# Designing a minibinder against a Mesorhizobium PEGA domain-containing protein

This site poses a mixed chemical problem: its strands expose backbone groups and greasy side chains among several carboxylates, and covering any polar group costs it contact with water. The target was a PEGA domain-containing protein from an unclassified Mesorhizobium, and the binder had 70 residues.

Target sequence, possibly a single domain: MIVEYEANGRIIHIISDPVHAGVRNMMLNEYTGPNTVLDLPPLPKPLVQEKDWDTGEPRFNLDGTPKMISPGVDNQRCDISADYILDGVVTTRPVFDLPDEIELIADGVDIKTIPLPDPCDVRLDGEPMTLTGGSLDLTSDMPAEYTLELVQWPYLPKTIKVFAHASE

Starting binder: MRRRRVRRRGNLEVYAYEEEDEDGRPRTVLEIVYYKRRRSGRRYRLIVRTPTDRDLDEALDLALFVEDER

Predicted starting complex, target first:
């Protein structure tokens, strides 16, 4: 399997096995693009005993041992959106382990705290900002709804709806 | 006396100031006030506050940095 990825590990193209030898050579040896190309060898499937196509009978070698054949290969696991390349290794993108919704009281006193990576790019109703403290505290003094988007590579994007409710 | 910086961009007012943590050590706080407008003309605000290990000017510069997108 051939994986093309950007400097930050973002996967942009996957060529699944079986890969034609000419394509493999071109990508590994003749690639002139700006990205890096990773060659992930196919995974051999466990050997199975060969069976007669006509009868279904198991076949044997001349010495009486089971005749073992390869049933083919699998691709290495690599998902263009859920994975990225870290130090040449296919790695699952981290997720924000946070709720989809946050509720707070719009009294200027209630505080909801969210842990974040440092740094963390966010958008608040589309307004971009970068938070650098490893967490954030939310407060509000008027009832409203907000959309908080966490967009920090390599994390999978996360959207949180923030509901500020009136007191009582 | 604590230092304080303020910058504005669109619907954001961004404050950077120092406070003391539980151990009496100074730390920078980034406080972002987002103003949301309604059709009625009312302004609603959400305050986002985050302590940071960065200094005042660095915290402000990072918070307001926008990659050049087209």
């Amino acid at each position: 399997m051939i994986v093309e990825y950007e400097a930050n590990g973002r996967i942009i193209h996957i060529i699944s096995d079986p890969v034609h030898a000419g394509v493999r050579n071109m990508m590994l040896n003749e690639y002139t693009g700006p990205n890096t190309v990773l060659d992930l060898p196919p995974l051999p499937k466990p050997l199975v005993q060969e069976k007669d196509w006509d009868t279904g009978e198991p076949r044997f070698n001349l010495d009486g041992t089971p005749k073992m054949i390869s049933p083919g290969v699998d691709n290495q696991r690599c998902d263009i959106s859920a994975d990225y390349i870290l130090d040449g290794v296919v790695t699952t993108r981290p997720v924000f382990d946070l709720p989809d919704e946050i509720e707070l009281i719009a009294d200027g006193v209630d505080i909801k705290t969210i842990p974040l990576p440092d740094p963390c790019d966010v958008r608040l109703d589309g307004e971009p900002m970068t938070l650098t403290g490893g967490s954030l505290d939310l407060t509000s003094d008027m009832p409203a709804e907000y959309t908080l988007e966490l967009v920090q590579w390599p994390y999978l994007p996360k959207t949180i709806k923030v509901f500020a409710h009136a007191s009582e | 006396m604590r230092r304080r910086r303020v910058r504005r961009r669109g619907n954001l007012e961004v404050y950077a100031y120092e406070e003391e943590d539980e151990d009496g050590r100074p730390r920078t706080v980034l406080e972002i006030v987002y103003y949301k407008r309604r059709r009625s003309g009312r302004r609603y605000r959400l305050i986002v506050r985050t302590p940071t290990d960065r200094d005042l000017d660095e915290a402000l510069d990072l918070a307001l940095f926008v990659e050049d997108e087209r």

Every structure, gain, loss and tie described here was computed, not measured. Each candidate carried binder substitutions made on the current lead and was compared with it.

## p.Arg45Glu

With p.Arg45Glu, predicted binding weakened. Arg45, on the binder's fourth strand, had formed a salt bridge with target Asp141. Glutamate kept the backbone hydrogen bonds to target Ser140 and Tyr146 but lost that pairing, a likely cost of reversing the charge. The starting design remained the current lead.

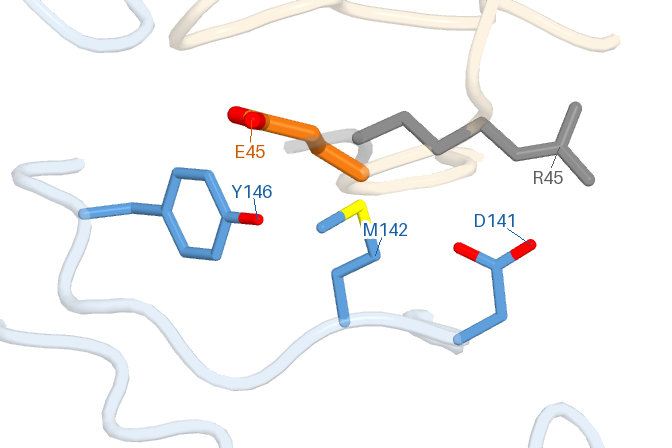
The p.Arg45Glu site, with the old side chain gray, the new one orange, and target Asp141, Met142 and Tyr146 blue. The close-ups each come from a single predicted structure, whose polar contacts are dashed; a bond that most other predictions lack is treated as absent in the text.

## p.Tyr34Phe

The p.Tyr34Phe substitution compromised predicted affinity and was dropped. On the third strand, phenylalanine still lay against target Leu124, Asp125, Glu127 and Tyr146, but lacked the hydroxyl to hydrogen-bond with Asp125. That bond probably mattered, although binder Leu12 also lost contact with target Glu127.

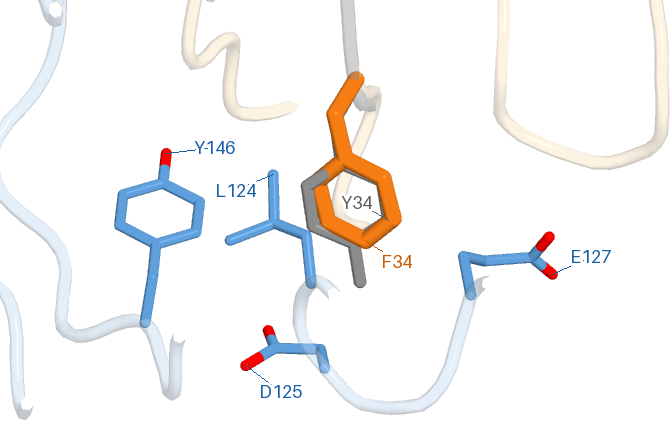
Substitution p.Tyr34Phe beside target Leu124, Asp125, Glu127 and Tyr146.

## p.Ala63Leu

Adding p.Ala63Leu was predicted to tighten binding. This helix position kept its backbone hydrogen bond with target Thr130, and the longer side chain reached target Met129. Extra hydrophobic burial may have outweighed the losses elsewhere, including the packing of binder Val48 and Thr50 against target Leu131. Leu63 was carried forward.

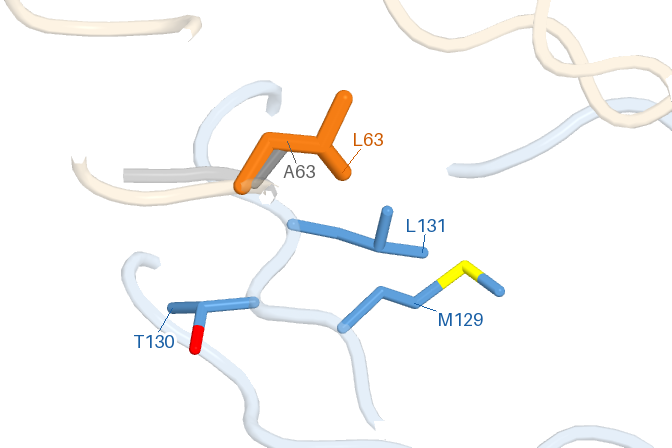
Substitution p.Ala63Leu with target Met129, Thr130 and Leu131.

## p.Leu46Glu

The deal with p.Leu46Glu was far worse predicted binding. On the fourth strand, Leu46 had nestled among target Leu124, Leu138 and Tyr146, where burying a carboxylate would presumably be expensive. The candidate could not be placed reliably on the target and was discarded.

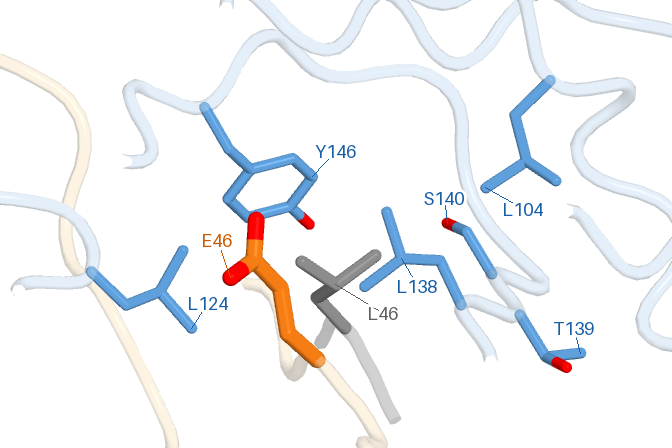
The p.Leu46Glu candidate laid onto the earlier pose, near target Leu124, Leu138 and Tyr146.

## p.Pro51Arg/p.Leu62Ile

Once p.Pro51Arg/p.Leu62Ile was in the sequence, computed affinity was higher. On the fourth strand, Arg51 exchanged proline's contacts with target Gly133 for a salt bridge to Asp137. In the helix, Ile62 touched target Thr130 as well as Thr132. Either change could have helped, and both entered the current lead.

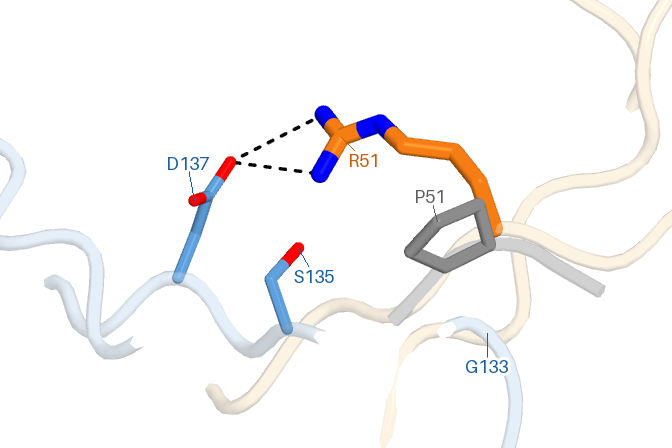
Substitution p.Pro51Arg with target Gly133, Ser135 and Asp137.

## p.Thr50Ile

With p.Thr50Ile, modelled binding held steady. Both beta-branched residues rested against target Leu131 and Leu136 from the fourth strand, suggesting that shape mattered more here than the hydroxyl. The current lead kept threonine.

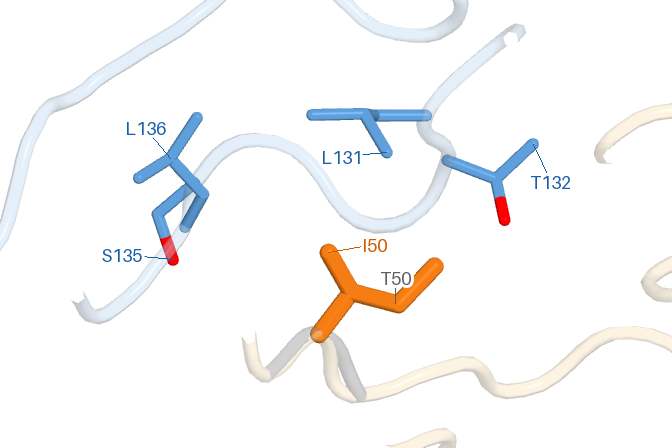
Substitution p.Thr50Ile near target Leu131 and Leu136.

## p.Tyr34Lys/p.Arg45His

The p.Tyr34Lys/p.Arg45His pair reduced predicted affinity and was not kept. Lys34 formed a salt bridge with target Asp125 but gave up the ring's broad packing, while binder Lys36 lost its own bridge to that aspartate. His45 left target Asp141 for Met142, Ala144 and Tyr146. The new contacts apparently did not repay the old, though the substitutions' shares could not be separated.

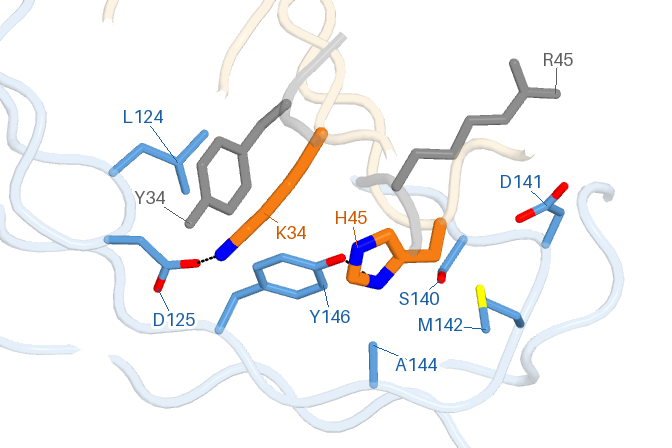
Substitutions p.Tyr34Lys/p.Arg45His among target Asp125, Asp141, Met142, Ala144 and Tyr146.

## p.Arg45Lys/p.Leu63Glu

Adding p.Arg45Lys/p.Leu63Glu was expected to make binding much weaker. Lys45 stayed against target Asp141 but formed no salt bridge despite its charge. Glu63 only grazed target Met129 and Thr130, losing the backbone hydrogen bond. A carboxylate seemed a poor partner for methionine, but either substitution could have contributed, and neither was retained.

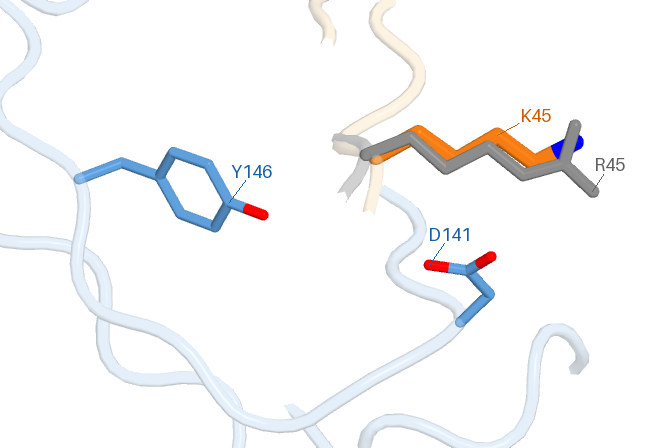
Substitution p.Arg45Lys beside target Asp141 and Tyr146.

## p.Tyr44Pro/p.Asp53Gln

As for p.Tyr44Pro/p.Asp53Gln, it bound better in the prediction and became the current lead. The contacts at these loop positions did not explain why: Pro44 met target Met142 and Ala144 as tyrosine had, and position 53 had no lasting partner before or after. Elsewhere, binder Asn11 gained a hydrogen bond to target Glu127, while other hydrogen bonds disappeared. Loop stiffening or removing negative charge near an acidic target might have helped.

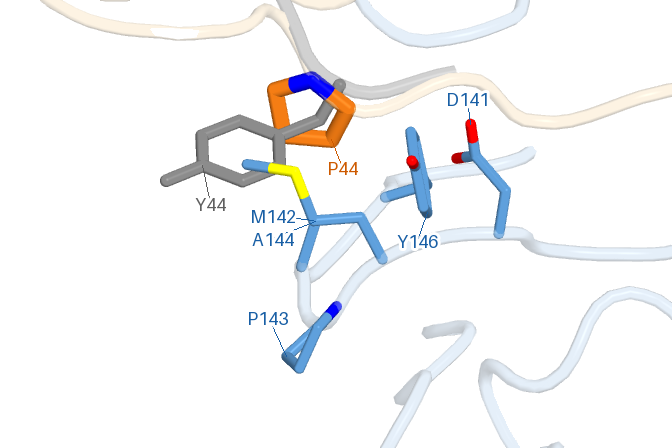
Substitution p.Tyr44Pro with target Met142, Pro143 and Ala144.

## p.Val48Asn/p.Arg49Gly

Once p.Val48Asn/p.Arg49Gly was introduced, predicted affinity fell sharply, and no dependable binding arrangement emerged. Binder Val48 had covered target Leu136 and Leu138, while Arg49 paired backbone to backbone with target Asp137. A polar amide on that greasy patch and a flexible glycine could each have undermined the fourth strand. Both were rejected.

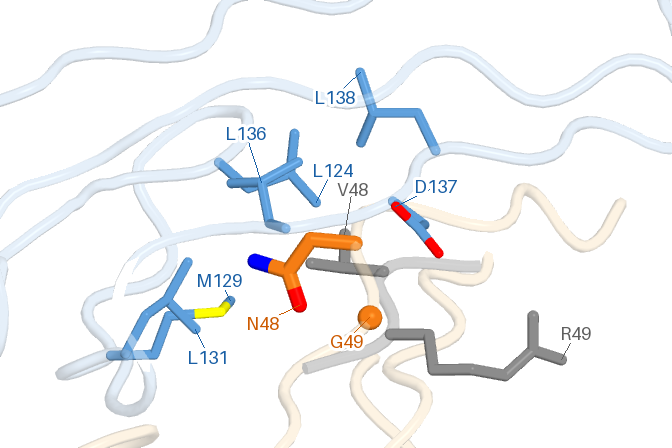
The p.Val48Asn/p.Arg49Gly candidate overlaid on the earlier pose, with target Leu136, Asp137 and Leu138.

## p.Lys36Pro

With p.Lys36Pro, computed binding weakened. Proline in this loop still touched target Tyr146, but could supply neither the salt bridge to target Asp125 nor the hydrogen bond to the Glu145 backbone. Those losses plausibly explained the decline, and lysine stayed.

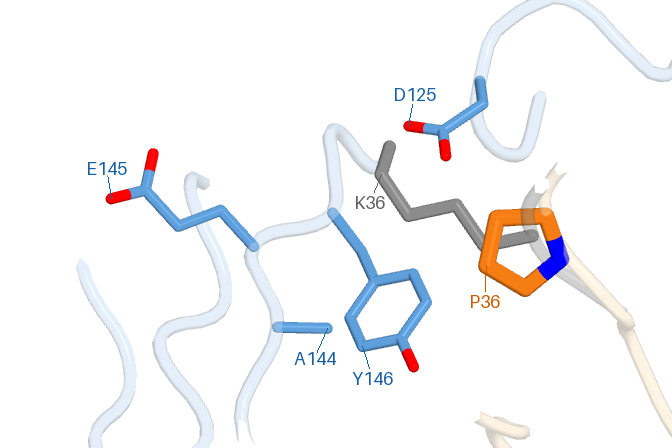
Substitution p.Lys36Pro near target Asp125, Glu145 and Tyr146.

## p.Arg54Gln/p.Leu63Tyr

The p.Arg54Gln/p.Leu63Tyr pair severely compromised predicted affinity. In its loop, neutral Gln54 lost arginine's salt bridge to target Asp118 and its contact with Thr132. Tyr63 still reached target Met129 but lost the backbone bond to Thr130, and binder Ile62 came away too. The bulky ring may have displaced the helix, but its effect was not isolated. The current lead stood.

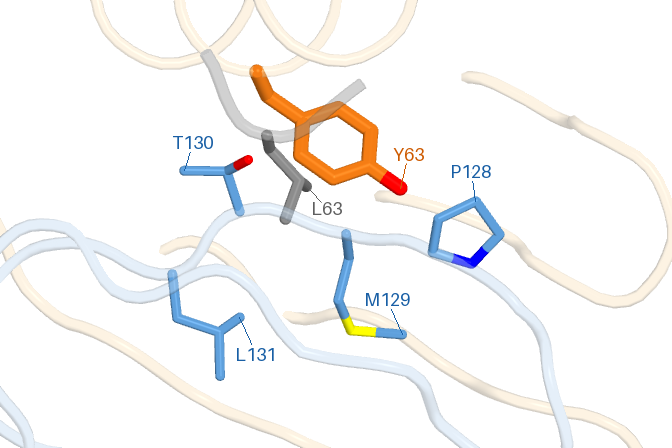
Substitution p.Leu63Tyr beside target Pro128, Met129, Thr130 and Leu131.

## p.Lys36Tyr/p.Arg45Tyr

Adding p.Lys36Tyr/p.Arg45Tyr was predicted to weaken binding greatly, leaving the binder's placement uncertain. The pair removed the positive partners of target Asp125 and Asp141 together, and neutral rings presumably could not replace them. The candidate was set aside.

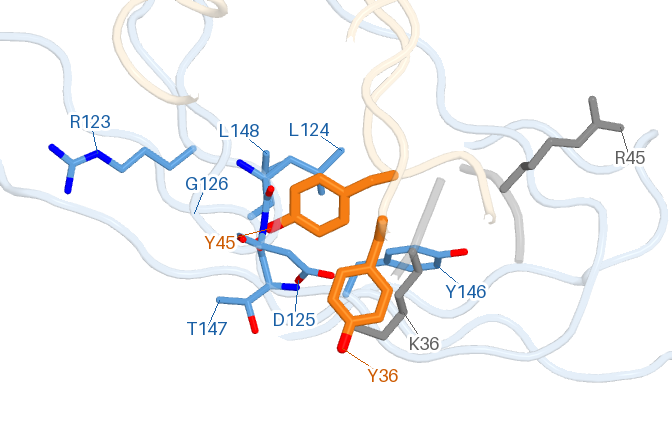
The p.Lys36Tyr/p.Arg45Tyr candidate superimposed on the earlier pose, near target Leu124, Asp125 and Tyr146.

## p.Pro44Gln/p.Ile62Leu

The story with p.Pro44Gln/p.Ile62Leu was worse modelled binding, so neither was adopted. Both positions kept their packing, Gln44 added a hydrogen bond to the target Pro143 backbone, and Leu62 bonded through its own backbone to target Thr130. Although binder Asn11 lost its bond to target Glu127, the contacts offered no clear explanation.

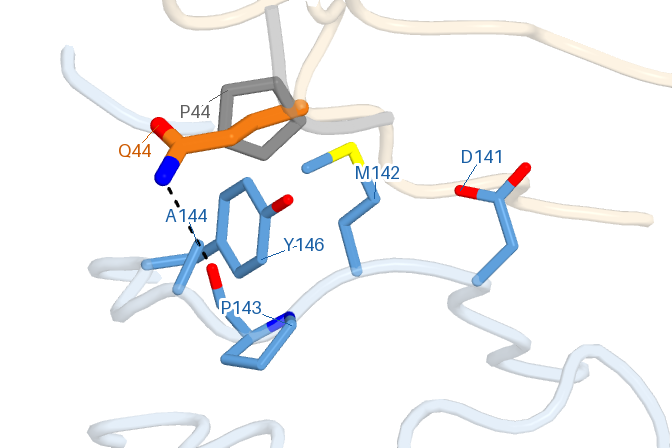
Substitution p.Pro44Gln with target Met142, Pro143 and Ala144.

## p.Lys36Leu/p.Arg38Phe

Once p.Lys36Leu/p.Arg38Phe was in place, expected affinity was far lower, with no trustworthy model of the complex. Binder Lys36 had engaged target Asp125, Glu145 and Tyr146, whereas Arg38 merely brushed target Met142. Stripping positive charge from this loop was a plausible cause, and both original residues remained.

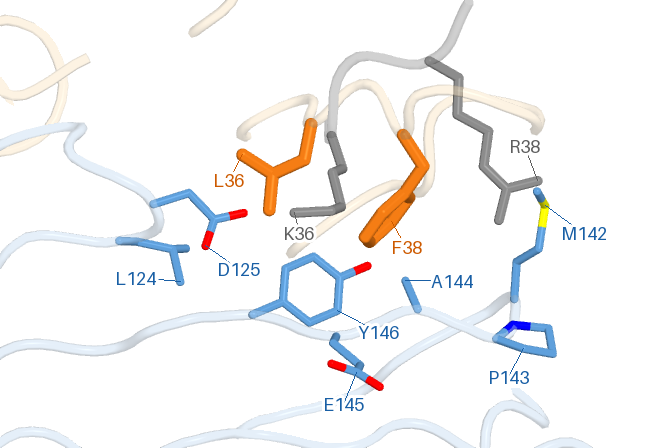
The p.Lys36Leu/p.Arg38Phe candidate laid onto the earlier pose, with target Asp125, Met142, Glu145 and Tyr146.

## p.Asn11Asp/p.Leu63Val

With p.Asn11Asp/p.Leu63Val, predicted binding was about unchanged. Loop residue Asp11 put a like charge beside target Glu127, and Val63 kept the backbone bond to target Thr130 without packing against Met129. New contacts from binder Leu46 to target Ser140 and binder Val48 to target Leu131 may have compensated, so reaching Met129 from position 63 appeared dispensable. The current lead was kept.

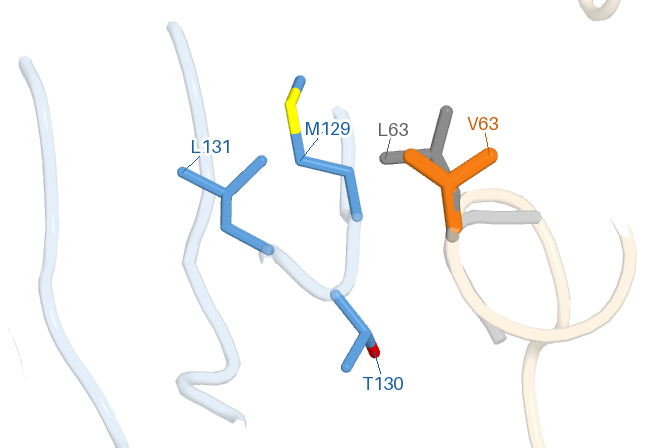
Substitution p.Leu63Val near target Met129, Thr130 and Leu131.

## The resulting design and what the target wants

The best design carried p.Tyr44Pro/p.Pro51Arg/p.Asp53Gln/p.Leu62Ile/p.Ala63Leu. It was predicted to bind far better than the start, with a confidently modelled interface.

Final binder: MRRRRVRRRGNLEVYAYEEEDEDGRPRTVLEIVYYKRRRSGRRPRLIVRTRTQRDLDEALDILLFVEDER

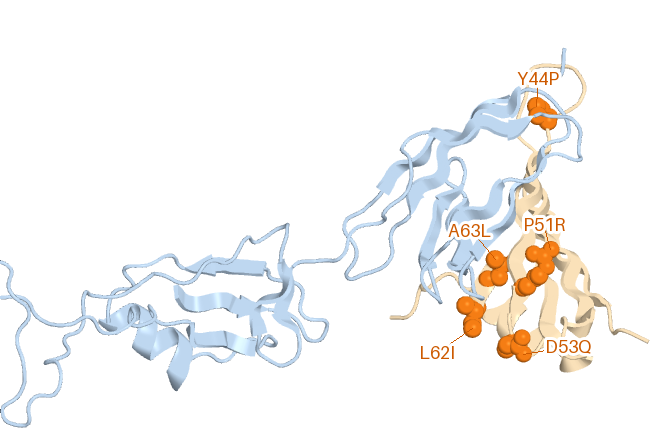
The whole final complex, with the target pale blue, the binder pale orange and the side chains changed from the start as orange spheres.

The predictions favored an intact fourth strand, with binder Ile47 and Arg49 paired to the backbone of target Thr139 and Asp137, and hydrophobic Leu46 and Val48 covering the target's leucines. Binder position 34 did best with both a ring and a hydroxyl, while position 50 accepted threonine or isoleucine. At position 63, leucine beat alanine, and valine was tolerated within a pair. Pro44, Arg51, Gln53 and Ile62 were favored, but only on evidence from paired substitutions.

Around that core, the predictions favored positive side chains facing the target's aspartates: binder Lys36 at Asp125, Arg45 at Asp141 and, less certainly, Arg51 at Asp137 and Arg54 at Asp118. They argued against removing those charges or putting a carboxylate at position 46. On paired evidence, they also discouraged a polar residue at 48 with glycine at 49, and glutamate or tyrosine at 63.